Client: The target is the Rubisco LSMT substrate-binding domain-containing protein from Aphanomyces, and the sequence may be only one domain of it. The binder is a 68-residue minibinder.
Target sequence: MVHYAVAGCVDHSDFTICERLLDIMSTALPDITVEKEPVSHERWQNRVLELAQLHGFSPIGKRDLKIAQVLVWRVGRLVAHRAEEFELYVVETYGLALDLDKVQVEAYTQANARALAGDGTDKDSKQSITEKTIID
Starting binder sequence, the first baseline: MSEEERLKYLKQAIWYYKSALRYGYSEEFKALALRMIRAVGSGKASLEEAIAFERRLFEALQEEKRRR

In silico complex, binder last:
Amino acid sequence: MVHYAVAGCVDHSDFTICERLLDIMSTALPDITVEKEPVSHERWQNRVLELAQLHGFSPIGKRDLKIAQVLVWRVGRLVAHRAEEFELYVVETYGLALDLDKVQVEAYTQANARALAGDGTDKDSKQSITEKTIID
Amino acid sequence: MSEEERLKYLKQAIWYYKSALRYGYSEEFKALALRMIRAVGSGKASLEEAIAFERRLFEALQEEKRRR
């Protein structure tokens, strides 16, 4: 079992790209599990510092922490702090790659941002739990 | 494209991308290599498309070398 975690600024494409790659990975390789933490733009910089301190991301410099829009890690190891860095990691390690174009990435990024804000317009997610949505 | 062919061209695409990082080739060259990685690695590229990508990258690499 290999567990990956991702945290990222929800309105930035880096989070979307890494999230999609992790979904591809866990679908193709059943031994992979994924934990996701979308974070609002307002809270992201504080959350980056908290995560770096909590997990000891010692290879990453302070300048890289300030500009990072996503963090992907395993227990004891930061894997990537940029989407392109994670893309290279995934293709080298698993032979898997992003299957979305620029338009699709932007659309998913906007959907993620809306879902976090609680003004979600994604009724398909709500429709899949019809028995629980009678008060919605 | 067969899985064997996909992995062959994927290794080539990774090599081009890593060469760009190592030798400081242009952002345009690096972006082209990343496009090949995505197209081949996702399984969306046909064999003909993978060959075309590699040819484009080989030509672009020669241009990068001339600029040095």
Where on the target does this binder sit?

Consultant: Mostly on one target helix and the loop after it. The helix offers E84, E87, L88, V91 and E92, and the loop runs from G95 through L96, A97 and L98 to D99. I17, from an earlier target helix, lies at the edge. So the site is a small greasy strip, centred on V91 and L88, with acidic residues around it.

The binder covers it with two helices. From helix 1, L10 and I14 pack on V91, Y17 reaches E84 and L88, K18 pairs with E92, and R6 hydrogen-bonds to the backbone of G95. From helix 2, L34 lies against E84, I37 against V91, and R38 pairs with E87 and touches L98. S42 and K44 meet D99 at the far end. All of this is computed: the structures and the verdicts on binding come from models, and no experiment stands behind them.

Client: Take the middle of binder helix 2 first. What does the mutation I37Q do?

Consultant: It makes a much poorer predicted binder, so the baseline keeps I37. In the baseline, I37 packs on the target's V91. With Q37 the model no longer settles on a way for the binder to sit, so no new contacts can be read. A likely reason is polarity: glutamine's amide prefers water to a greasy neighbour such as V91.

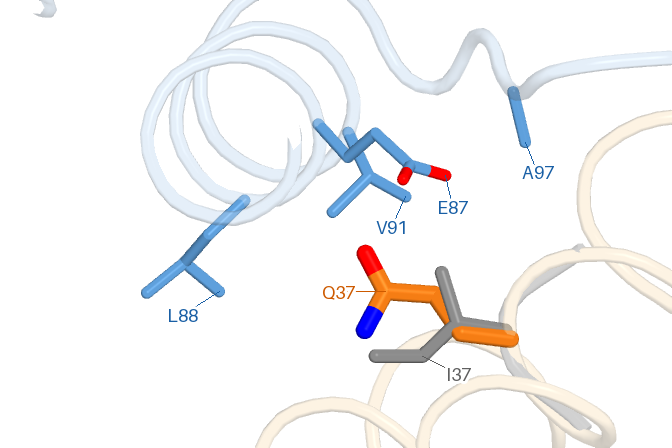
I37Q, with the old side chain in gray, the new one in orange, and target residues E87, L88, V91 and A97 in blue. The close-ups each come from a single predicted structure, whose polar contacts are dashed; only those that persist from model to model count as bonds in the text.

Client: Next is helix 1, near its end. How does K18I fare?

Consultant: The modelled interaction gets weaker, and K18 stays. The lysine lies along the target's E92 and forms a salt bridge with it. I18 has no lasting contact with the target, and the whole binder is placed differently. Isoleucine carries no charge, so it cannot replace the pairing with E92, which probably accounts for at least part of the loss.

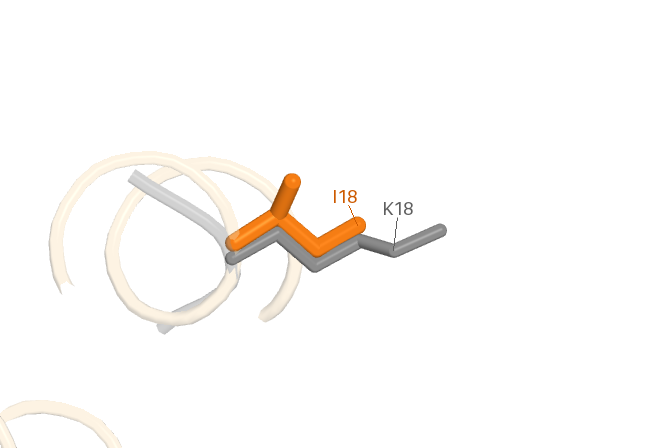
K18I, with the old binder laid onto the new pose; no target residue is close enough to be drawn.

Client: Helix 2 again, one turn before I37. What about L34E?

Consultant: Predicted affinity is lower, and the baseline is unchanged. L34 packs against the target's E84, while E34 holds on to nothing steady in a pose that has shifted. The likely problem is charge, since the mutation brings a negative side chain towards a stretch of target that already has E84 and E87.

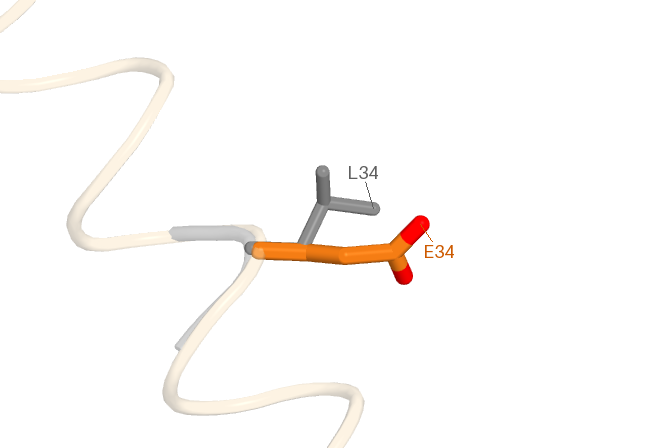
L34E, with the old binder laid onto the new pose; no target residue is close enough to be drawn.

Client: And at the same position, L34A, which is small and uncharged?

Consultant: This is a far poorer predicted binder, so leucine remains. The model gives no dependable placement for the variant, and what A34 touches is unknown. Alanine adds no charge but is much smaller than leucine, so the contact with E84 is probably lost for lack of reach. Why this step falls further than L34E is not something the contacts explain.

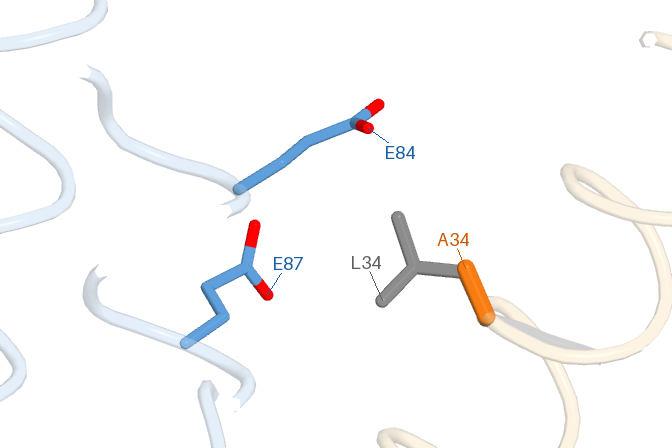
L34A, with the variant laid onto the earlier design's pose; target residues E84 and E87 are drawn.

Client: Back to helix 1, facing the greasy strip. What happens with I14M?

Consultant: The modelled interaction gets much weaker, and I14 is kept. The isoleucine packs on the target's V91 and E92. Methionine is greasy too, yet the prediction loses its grip on how the two proteins fit together. One plausible reason is shape: methionine is longer and unbranched, and may not fill the space that isoleucine does.

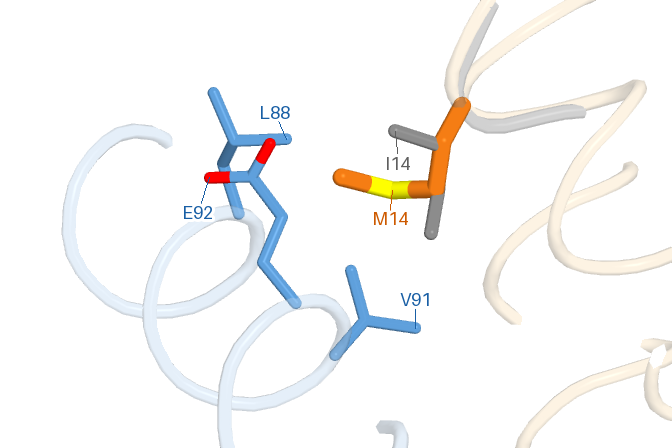
I14M, with the variant laid onto the earlier design's pose; target residues L88, V91 and E92 are drawn.

Client: One turn along is the tyrosine. How does Y17L do?

Consultant: Predicted affinity drops sharply, and the tyrosine stays in the baseline. Y17 does two jobs: it hydrogen-bonds to the target's E84 and packs on L88. Leucine could in principle still do the second, but it has no hydroxyl for the first. That missing polar group is the likely weakness, although the variant has no trustworthy pose in which to check it.

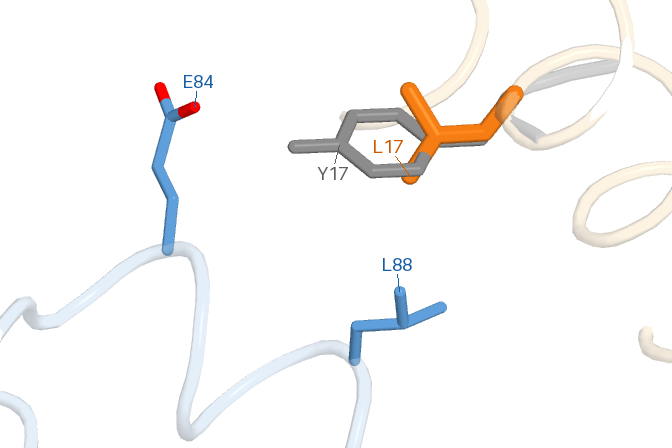
Y17L, with the variant laid onto the earlier design's pose; target residues E84 and L88 are drawn.

Client: Now helix 3, which isn't part of the interface you described. Does E54N matter?

Consultant: Yes, it is a better predicted binder, and N54 joins the baseline. The contacts don't explain why, because neither E54 nor N54 has a steady contact with the target. The mutation removes a negative charge, which might help a little at a distance from such an acidic site, but that is only a guess.

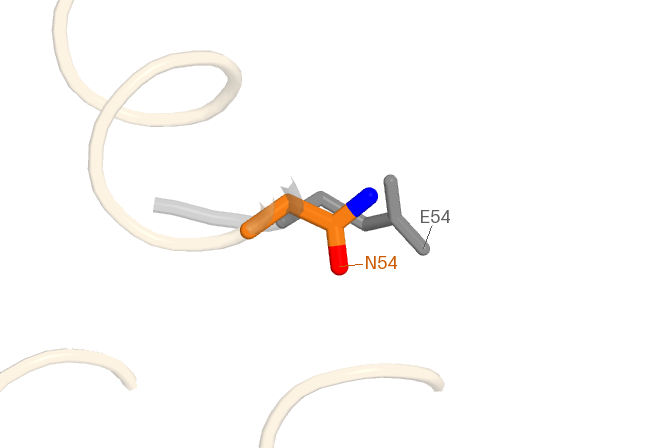
E54N, with the old side chain in gray and the new one in orange; no target residue is close enough to be drawn.

Client: With N54 in place, look at the end of helix 2. What does G41A do, adding a single methyl group?

Consultant: It leaves a much weaker modelled interaction, and G41 stays. The glycine only grazes the target loop at G95, L96 and A97. For A41 the model finds no pose it can stand behind. The loop runs close by, so even one extra methyl may be too much bulk here.

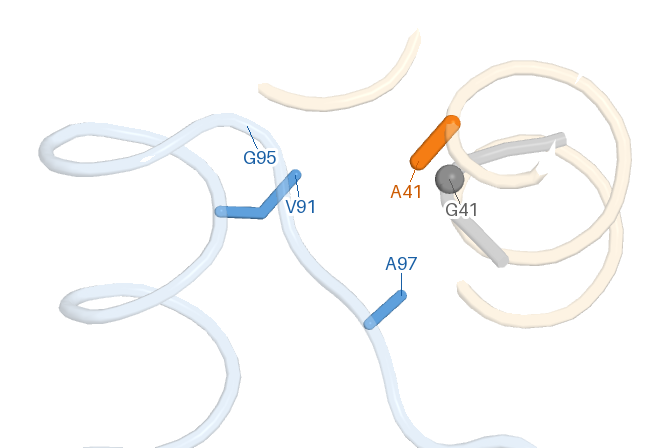
G41A, with target residues V91, G95 and A97 drawn in blue.

Client: Same position, but a long charged side chain: G41K?

Consultant: Again the result is a far poorer predicted binder, and the baseline is untouched. The positive charge might look attractive near so many acids, but K41 gets no reliable placement either. Lysine is far larger than alanine, so the same inference about crowding against the loop covers both mutations.

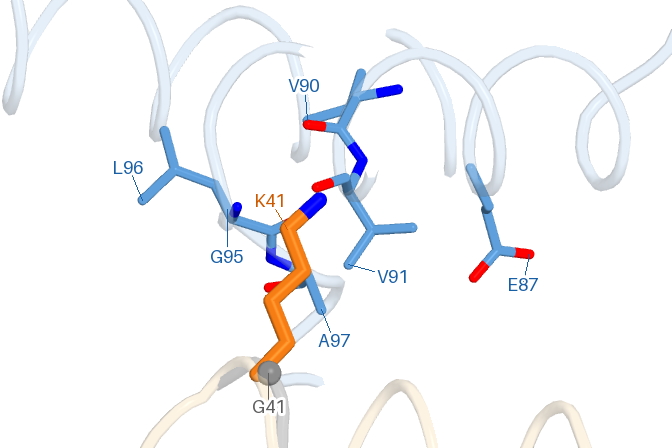
G41K, with the variant laid onto the earlier design's pose; target residues E87, V90, V91, G95, L96 and A97 are drawn.

Client: On helix 1, L10 also faces the greasy strip. Would L10F cover more of it?

Consultant: Not according to the model: predicted affinity is much lower, and L10 is retained. The leucine packs on the target's V91. Phenylalanine is just as greasy, so polarity is not the issue. Its ring is bulkier and rigid, and probably doesn't fit where leucine does, though without a settled pose that can't be confirmed.

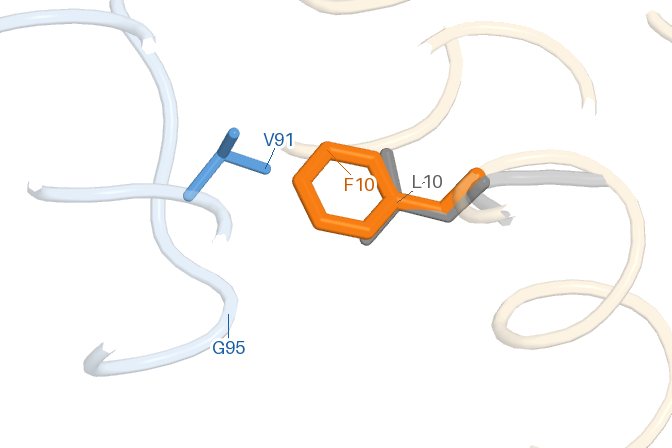
L10F, with the variant laid onto the earlier design's pose; target residues V91 and G95 are drawn.

Client: In the loop after helix 2, what is the effect of K44N?

Consultant: It gives a poorer predicted binder, so K44 is kept. The lysine side chain hydrogen-bonds to the backbone of the target's D99 and also packs on that residue. N44 loses the hydrogen bond and hardly makes contact with D99 at all. Asparagine is shorter and uncharged, so it probably can't reach as far or suit an acidic neighbour as well.

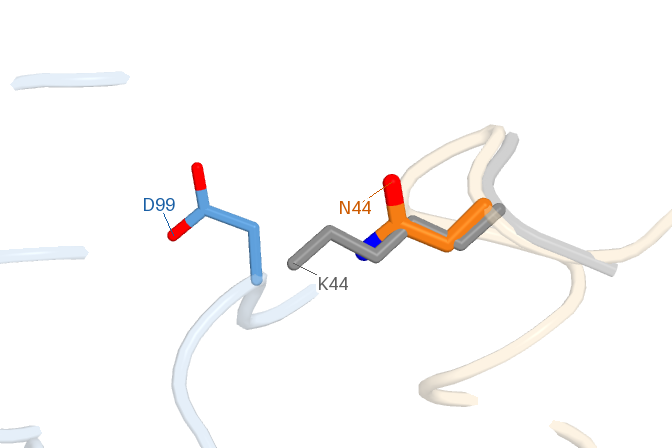
K44N, with target residue D99 drawn in blue.

Client: Return to position 34 with a close relative of leucine. What does L34I do?

Consultant: The modelled interaction gets far weaker, and leucine stays once more. L34 packs on the target's E84, whereas I34 gives that up for a faint touch on E87. K18 gains packing on L88, but this doesn't make up for it. Leucine and isoleucine are the same size and equally greasy, so the difference is probably one of shape, with isoleucine branching closer to the backbone.

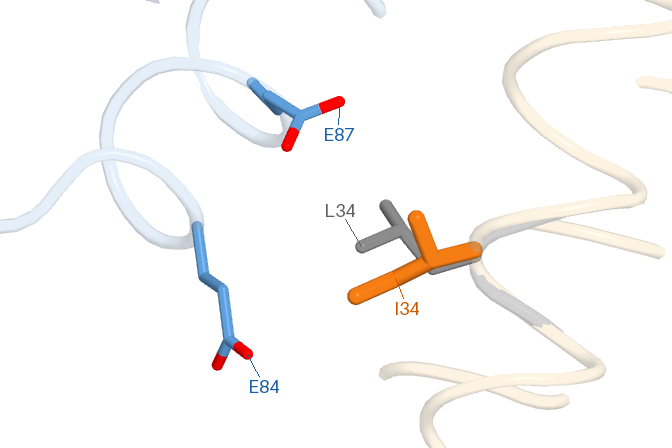
L34I, with target residues E84 and E87 drawn in blue.

Client: Now two mutations at once: K18H+G41A. How does the pair do?

Consultant: It is a much poorer predicted binder, and neither mutation is carried forward. K18 has its salt bridge with the target's E92, and G41 skims the loop. With both changed, the model has no firm pose. G41A alone already brought a loss described in the same terms, so it could account for this one. Histidine is mostly uncharged at neutral pH and might weaken the pairing with E92, but this step can't show how much K18H contributes.

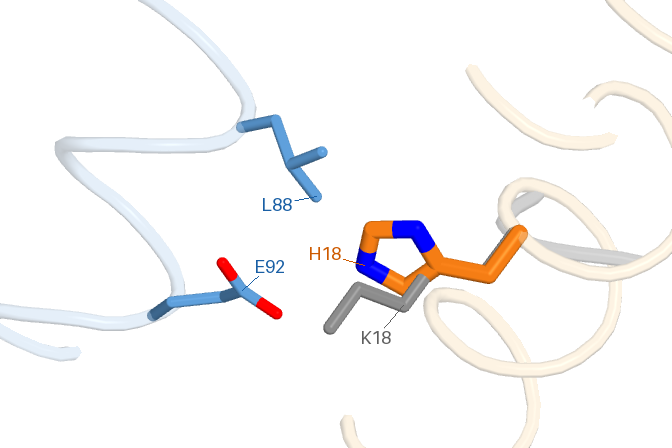
K18H from the double mutant, with the variant laid onto the earlier design's pose; target residues L88 and E92 are drawn.

Client: Another pair: I14V+R68Q, one in helix 1 and one at the very end of the chain. What comes of it?

Consultant: Predicted affinity is higher, and both mutations enter the baseline. V14 packs on the target's V91 and E92 just as I14 did, and position 68 has no steady contact before or after. The contacts therefore don't explain the gain, and it can't be assigned to either mutation. What can be said is that valine, branched like isoleucine but smaller, keeps the packing.

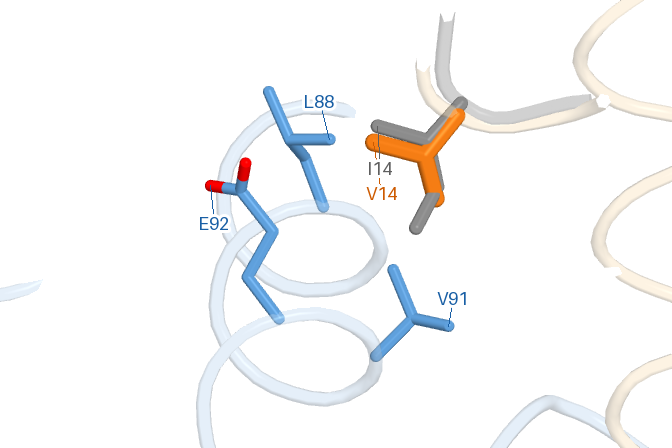
I14V from the double mutant, with target residues L88, V91 and E92 drawn in blue.

Client: On that new baseline, what does K18R change, swapping one positive side chain for another?

Consultant: Very little: the prediction comes out about level, so the baseline keeps K18. There, the lysine packs on the target's L88 and E92 and pairs with E92. R18 keeps the salt bridge and the packing on L88. The shared positive charge is probably what makes the two nearly interchangeable.

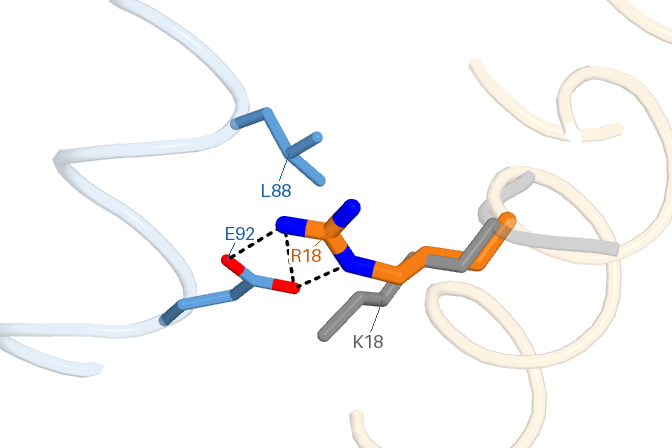
K18R, with target residues L88 and E92 drawn in blue.

Client: Position 14 is now smaller. Does L10F, tried again on this baseline, turn out differently?

Consultant: No, it is still a far poorer predicted binder, and L10 stays. The leucine now packs on both V91 and G95 of the target, and the phenylalanine variant again has no convincing pose. The smaller V14 doesn't rescue it, which fits the earlier inference that the ring is too bulky for this spot.

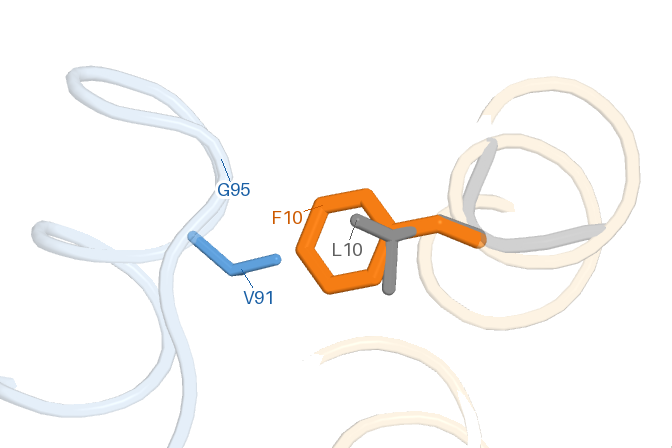
L10F on the newer baseline, with the variant laid onto the earlier design's pose; target residues V91 and G95 are drawn.

Client: Near the start of helix 2, what does K30R do?

Consultant: The modelled interaction gets stronger, and R30 joins the baseline. K30 merely brushes the target's E84, while R30 forms a salt bridge with it. Both side chains are positive, but arginine's larger charged group can probably engage the acid more readily from this position.

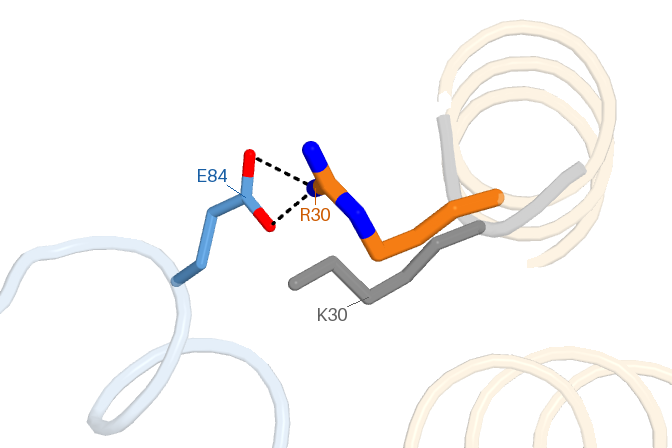
K30R, with target residue E84 drawn in blue.

Client: So which design stands at the end, and how does it compare with the start?

Consultant: The baseline after K30R is the best of them, and it is a far better predicted binder than the starting design. It carries E54N, I14V, R68Q and K30R, and its predicted interface is confident. The original contacts are largely preserved, R30 adds its salt bridge with E84, and L34 now packs on E87 as well as E84.
Final binder sequence: MSEEERLKYLKQAVWYYKSALRYGYSEEFRALALRMIRAVGSGKASLEEAIAFNRRLFEALQEEKRRQ

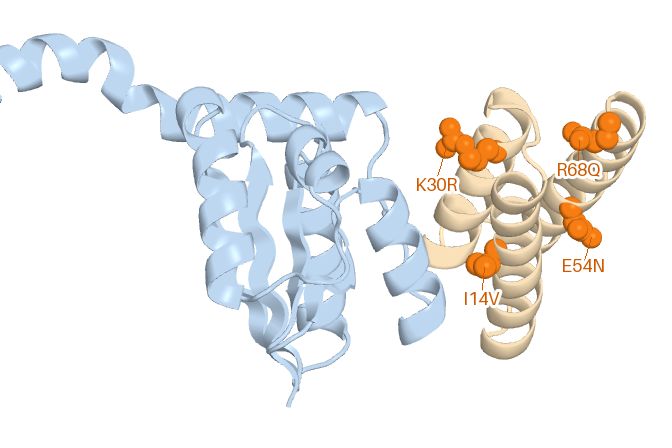
The whole final complex, with the target in pale blue, the binder in pale orange, and the side chains that differ from the start as orange spheres.

Client: What, then, does this target want from a binder?

Consultant: The predictions favor a greasy core with positive charge around it. The core sits on the target's V91, and the side chains there need the right shape as well as the right character. Leucine is favored at 10 over phenylalanine, and isoleucine at 37 over glutamine. At 14, branched isoleucine or valine is favored over methionine, though valine was only tried together with R68Q. Position 34, beside E84 and E87, favors leucine over alanine, isoleucine and glutamate.

Around that core, the acids call for partners. Position 18 favors lysine or arginine, to pair with E92; isoleucine does worse, and histidine was never tested alone. Arginine is favored over lysine at 30, to reach E84. Tyrosine at 17 serves both E84 and L88, and leucine is no substitute. Lysine at 44 holds the D99 end better than asparagine. R6, R38 and S42 also make contacts, but no mutation tests them.

What to avoid is bulk at G41, where even alanine is predicted to cost a great deal, and a negative charge at 34, facing the target's own acids. The gain from E54N, away from the interface, is worth keeping in mind, but the contacts give no rule to draw from it.